The starting design is a nanobody that, in the model, lays its CDR3 along a strand of the target, a Wzt C-terminal domain-containing protein from unclassified Candidatus Omnitrophota. All structures here are computed, and every verdict on binding rests on a predicted interface score rather than an experiment.

Target sequence: MQVNSAILADFVQENHGKLYITGGGIDTLFANAAPVRHPSLGIAFRLTLSPAELGRTHELEILLVNADGGRIATVKAKIQAERPVQSTGWPVSVPLALNFAQIEFPVFGEYQFELMVNNSSINTIPFRVVQAPTVQRPA

Starting nanobody: EVQLVESGGGLVQTGDSLRLSCAASGSLFRRYPIAWFRQAPGKQRELVARVTVGGSTEYADFAKVRFTISRDTAKQTVYLQMSSLRPEDTAVYYCAVESGLLRYWGQGTQVTVSS

A model of the two together, with the target as the first chain:
Amino acid sequence: MQVNSAILADFVQENHGKLYITGGGIDTLFANAAPVRHPSLGIAFRLTLSPAELGRTHELEILLVNADGGRIATVKAKIQAERPVQSTGWPVSVPLALNFAQIEFPVFGEYQFELMVNNSSINTIPFRVVQAPTVQRPA
Amino acid sequence: EVQLVESGGGLVQTGDSLRLSCAASGSLFRRYPIAWFRQAPGKQRELVARVTVGGSTEYADFAKVRFTISRDTAKQTVYLQMSSLRPEDTAVYYCAVESGLLRYWGQGTQVTVSS
Repeated sequence: MQVNSAILADFVQENHGKLYITGGGIDTLFANAAPVRHPSLGIAFRLTLSPAELGRTHELEILLVNADGGRIATVKAKIQAERPVQSTGWPVSVPLALNFAQIEFPVFGEYQFELMVNNSSINTIPFRVVQAPTVQRPA
Repeated sequence: EVQLVESGGGLVQTGDSLRLSCAASGSLFRRYPIAWFRQAPGKQRELVARVTVGGSTEYADFAKVRFTISRDTAKQTVYLQMSSLRPEDTAVYYCAVESGLLRYWGQGTQVTVSS
């Protein structure tokens, strides 16, 4: 199983096979002080499956880890992608859209989301949480 | 978090009724059909009933007389009301959210029907 695309955003939504991504391409979150409570963070994937993987249940985990490898949050799901009614020869892919509400980051620093399928890491999305700069007047 | 949480399973006797509950996160609940499946020992997982966001229902032949699926929008919960239970209904019952070709499965709840 391979990741065709992966993106971190303010909000994500799946509808009829399309991903709707608001504020995508996040690599940095700014906050005034730690611990940081972030109201909404979305993660979107498009996964490509081999024919042997269709119709079978797969263990999905999305881990939020800190710089030391500590787990801040974990989402677990069992997923299964069905074979399409008509085979086209085109690889089967499925979109996933997940939003995390009220994430707490204990400290500023580097973090990553890690996508695990059947206990194997298949993608990572690094980002950082940094203290917002003090507002300064233009010189 | 994406979560599907089944509850309401247990040990009951032939002829009893039982209501299973499937709680889903609001985004999954409001956007996708939700279905109940069951898996007896040594058998493949099979559809029991499905309800769409709009409230349309579909039942397997074995379920259409004795089982009722319903959706409670206020509680973000889908129910499976099972009546006149028989030993053949013994299985792990799973809630599933269906998004195109993709299903998200819950952990399952055991239903055991004794003679």

Numbering is sequential along each chain, and all mutations are in the nanobody. Its L101, R103 and W105 form backbone hydrogen bonds with target E82, Q80 and K78, respectively. Between them, L102 and Y104 rest on a hydrophobic patch around target I79. From CDR1, R31 and Y32 reach a polar stretch, target Q13 to N15.

## Candidate 1: S99K and L102Y

In CDR3, S99 hydrogen-bonds to target E14, while L102 lies against target I79, A81, V94 and L96. Replacing both is predicted to be strongly deleterious. No reliable binding pose emerges. Tyrosine may be too bulky for the patch, or lysine too long for its site; the pair cannot tell us which.

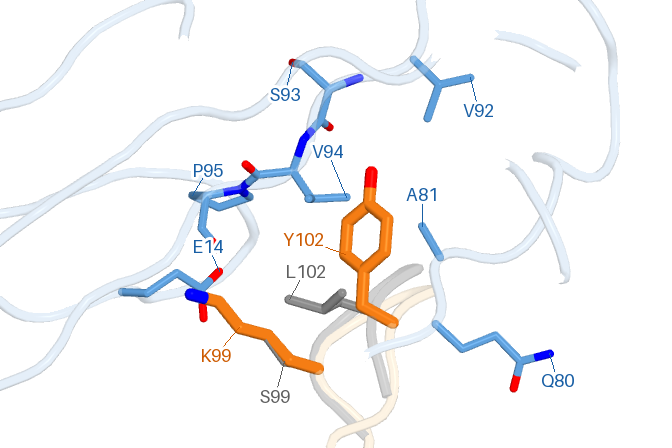
L102Y and S99K overlaid on the earlier pose near target E14, A81 and V94, with old side chains gray, new ones orange and target residues blue. In every panel, a dashed line is a polar contact in that particular model; the text counts only contacts that most of the models share.

## Candidate 2: Y32F and Y104E

Y32 hydrogen-bonds to the side chain and backbone of target E14, and Y104 contacts target I79 and L96. Predicted affinity falls sharply, and the model cannot place the nanobody with confidence. Phenylalanine lacks the hydroxyl, and glutamate brings charge to a nonpolar surface, so either could be responsible.

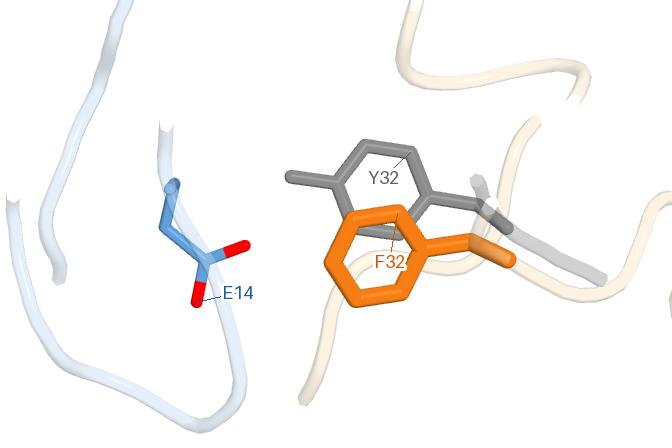
Y32F superimposed on the earlier pose, beside target E14.

## Candidate 3: S99A and R103K

These mutations alter S99, a hydrogen-bond partner of target E14, and R103, which pairs with the target Q80 backbone and both touches and forms a salt bridge with target E82. The candidate is far superior by the score and becomes the best design so far, carrying both mutations forward. A99 makes no consistent contact, while K103 retains the backbone bond and salt bridge. The contacts do not explain the gain, but the serine's bond appears dispensable.

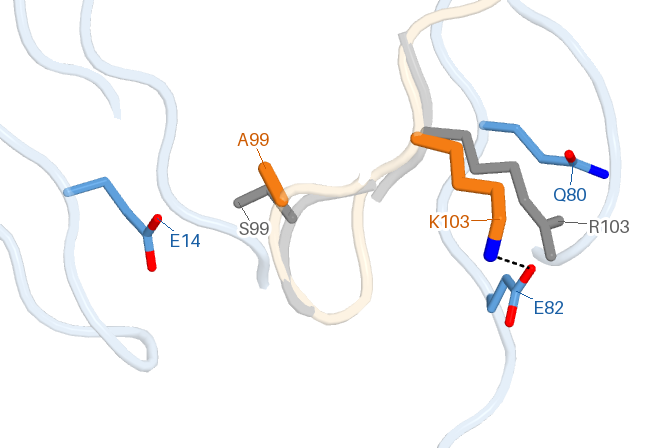
R103K and S99A with target E14, Q80 and E82.

## Candidate 4: R31T and K103V

R31 now rests against target Q13, and K103 holds target Q80 and E82. Shortening both is predicted to be highly deleterious, leaving no dependable pose. Threonine may not reach the polar stretch, but its effect cannot be separated from valine's.

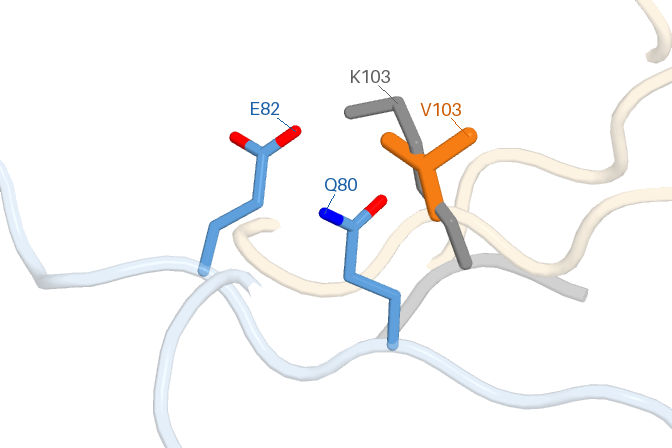
K103V overlaid on the earlier pose, with target Q80 and E82.

## Candidate 5: R31G and Y32N

Both mutations lie in CDR1, where R31 touches target Q13 and Y32 leans on and hydrogen-bonds to target E14. Against the best design so far, predicted affinity drops steeply. The pose is uncertain, plausibly because two much smaller residues leave this loop little to hold the target with.

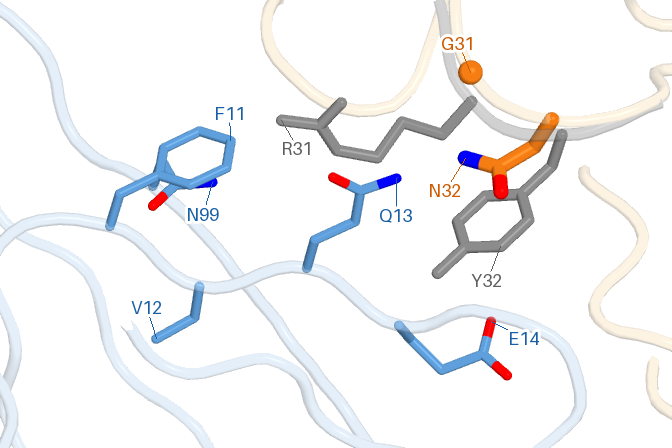
R31G and Y32N placed on the earlier pose, near target Q13 and E14.

## Candidate 6: L102I

L102, which contacts target I79 and V94, is exchanged for its isomer. The result is inferior by the score. I102 keeps target V94 but touches A81 in place of I79. Because isoleucine is similarly hydrophobic yet branches nearer the backbone, shape probably matters here.

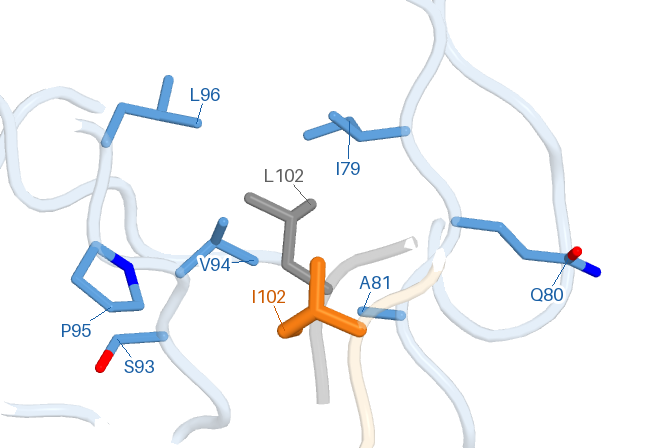
L102I among target I79, A81, V94 and L96.

## Candidate 7: L102M and Y104R

L102 and Y104 both lie against target I79, and L102 also reaches target V94. This pair is predicted to be severely deleterious, and no convincing complex is modelled. Methionine may fit less snugly than leucine, and arginine's charge is poorly suited to a hydrophobic patch.

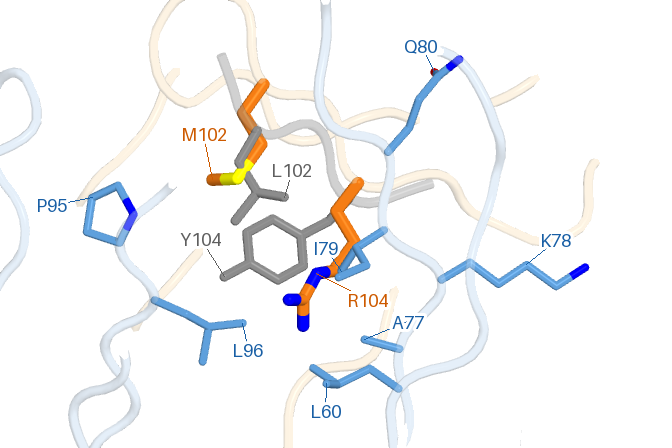
L102M and Y104R laid over the earlier pose, near target I79 and L96.

## Candidate 8: L101Y and Y104L

L101 bonds through its backbone to target E82, and Y104 covers target I79. With their side chains swapped, the candidate is far inferior by the score and has no trustworthy pose. Leucine may be a poor substitute for the broad ring at 104, or tyrosine may crowd the target loop near 101.

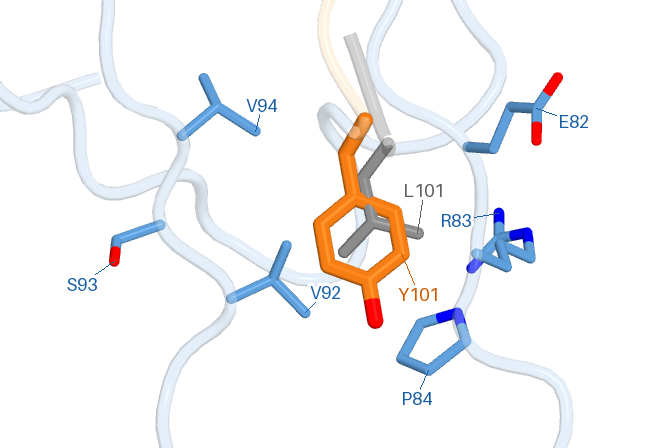
L101Y beside target E82, R83 and P84.

## Candidate 9: Y32N

Here only Y32 changes, the residue that touches and hydrogen-bonds to target E14. Predicted affinity falls. N32 scarcely grazes the glutamate, suggesting that a polar group needs tyrosine's reach to be useful. The loss is milder than in candidate 5, so R31G probably contributed there.

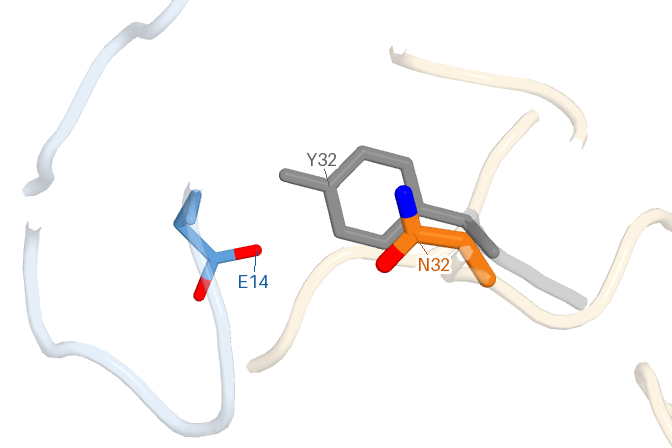
Y32N next to target E14.

## Candidate 10: Y32F and L101P

Y32 supplies a hydrogen bond to target E14, and L101 a backbone bond to target E82. Together the mutations are predicted to be deleterious. P101 preserves the backbone bond, but F32 makes only marginal contact with target E14. Elsewhere, R31 gains a hydrogen bond to target N15, and L102 shifts from target I79 to A81. The missing hydroxyl or that shift could account for the decline.

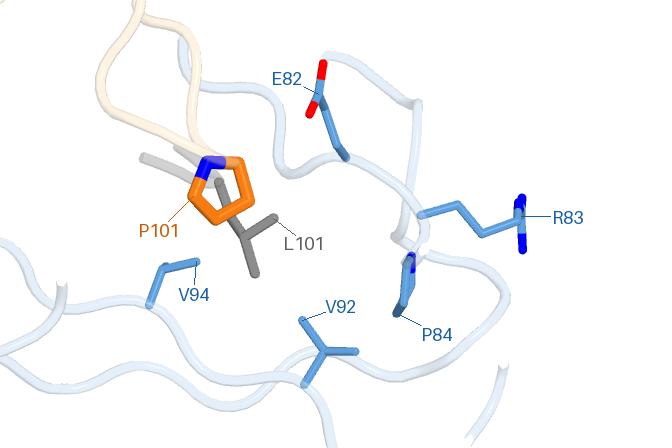
L101P with target E82, P84 and V94.

## Candidate 11: R30N and K103T

R30, in CDR1, has no persistent target contact, whereas K103 has its backbone bond to target Q80 and salt bridge to target E82. Predicted affinity rises, and both mutations join the best design so far. N30 still makes no lasting contact. T103 keeps the backbone bond without the salt bridge, and nanobody S27 gains a hydrogen bond to the backbone of target N99. Threonine's preference for strands may help, although valine shares it and fared badly alongside R31T. Neither mutation can be credited alone.

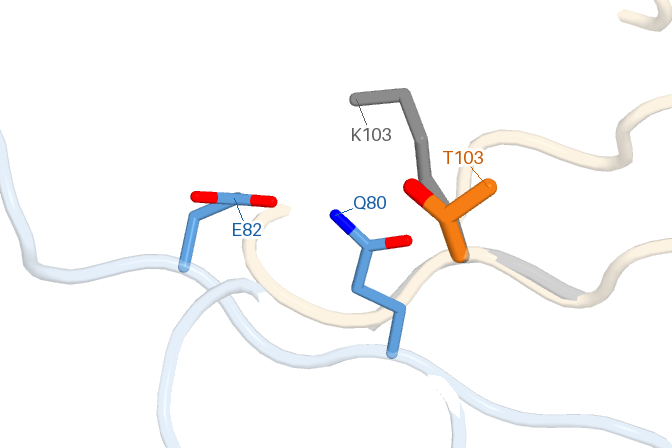
K103T opposite target Q80 and E82.

## Candidate 12: S27T

In CDR1, S27 touches target L98 and hydrogen-bonds to the backbone of target N99. Threonine is predicted to be neutral, so the best design so far keeps serine. T27 reproduces both contacts, and its extra methyl group apparently adds little.

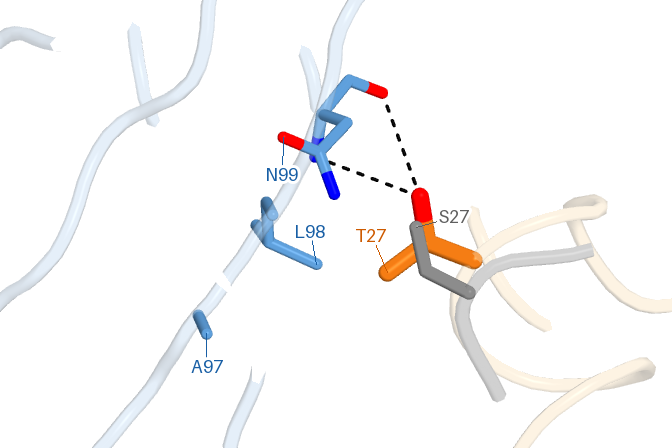
S27T near target A97, L98 and N99.

## Candidate 13: Y32N and T103R

Y32 hydrogen-bonds to target E14, and T103 pairs with the target Q80 backbone. By the score, this candidate is greatly inferior. R103 keeps that pairing and restores the salt bridge to target E82, but N32 hardly meets target E14. Nanobody E1 and Q3 lose backbone bonds to target K76, V2 replaces Q3 against target V75, and L102 picks up target A81. The salt bridge seems unable to offset weaker anchoring in CDR1 and at the N-terminus.

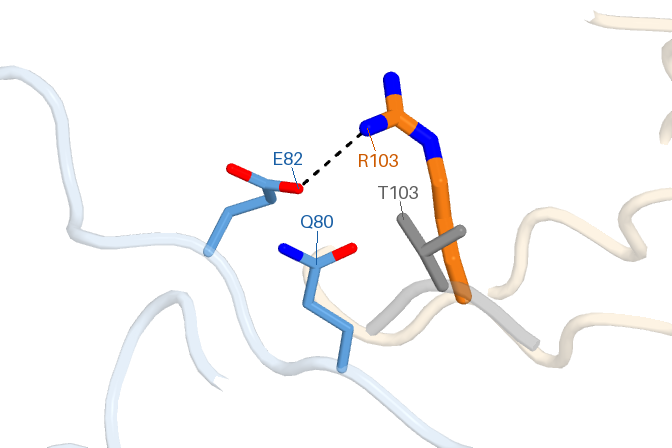
T103R alongside target Q80 and E82.

## Candidate 14: S27W

S27, with its contact to target L98 and backbone partner at target N99, is replaced by tryptophan. The mutation is predicted to be beneficial and enters the best design so far. W27 stays against target L98 but gives up the hydrogen bond, and nanobody Q3 loses contact with target A77. The large ring probably buries enough nonpolar surface to outweigh these losses, which threonine's single methyl could not provide.

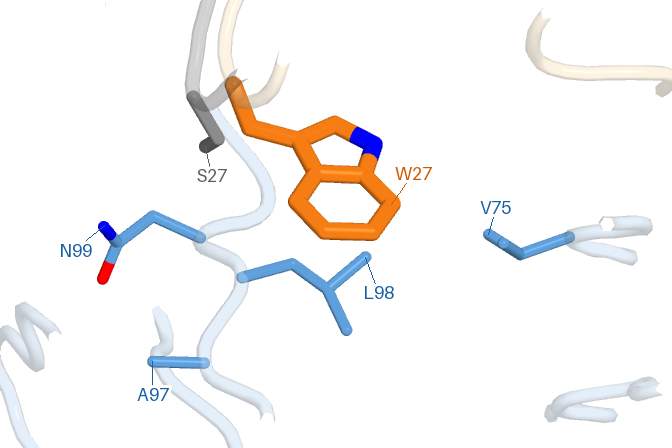
S27W with target V75, A97, L98 and N99.

## Candidate 15: R31N and T103K

R31 now hydrogen-bonds to the backbone of target E14, and T103 to that of target Q80. Predicted affinity falls a long way, and neither mutation is kept. N31 has no stable contact, and Y104 loses target L96, although K103 retains the backbone bond and regains the salt bridge to target E82. Since lysine was tolerated in candidate 3, the loss of R31 is the likelier cause, though it is never tested alone.

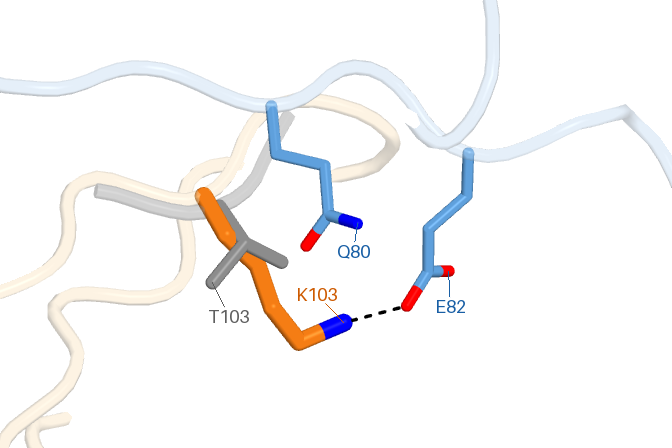
T103K facing target Q80 and E82.

## The resulting design

Candidate 14 is the best overall. It differs from the start by S27W, R30N, S99A and R103T, has a confidently modelled interface and is far superior by the score.

Final sequence: EVQLVESGGGLVQTGDSLRLSCAASGWLFNRYPIAWFRQAPGKQRELVARVTVGGSTEYADFAKVRFTISRDTAKQTVYLQMSSLRPEDTAVYYCAVEAGLLTYWGQGTQVTVSS

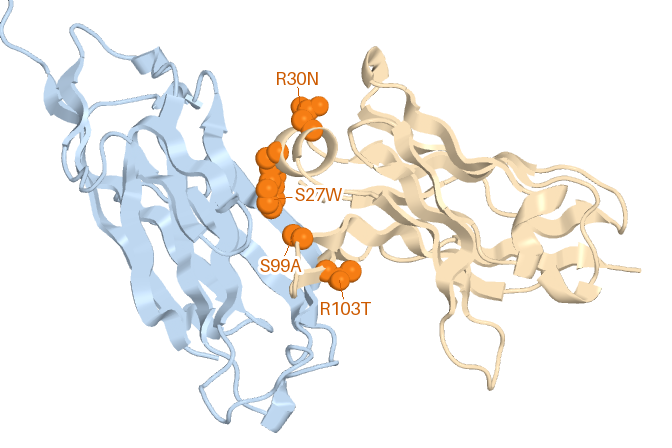
The whole final complex, with the target pale blue, the nanobody pale orange and side chains that differ from the start as orange spheres.

## What this target wants

The predictions favor a binder that pairs backbone to backbone along target T74 to E82, using nanobody E1, Q3, L101, T103 and W105. Threonine serves at 103, and a salt bridge to target E82 appears optional, as does a hydrogen bond from position 99.

Over the hydrophobic patch of target I79, V94 and L96, they favor leucine at 102 and tyrosine at 104. Even isoleucine at 102 is inferior, and every replacement of Y104, charged or aliphatic, loses the pose, though always with a second mutation. Target L98 is best met by a large aromatic side chain at 27.

Near target E14, the predictions favor long hydrogen-bond donors, R31 and Y32. They argue against shortening either, removing the tyrosine hydroxyl, or bringing charge onto the hydrophobic patch.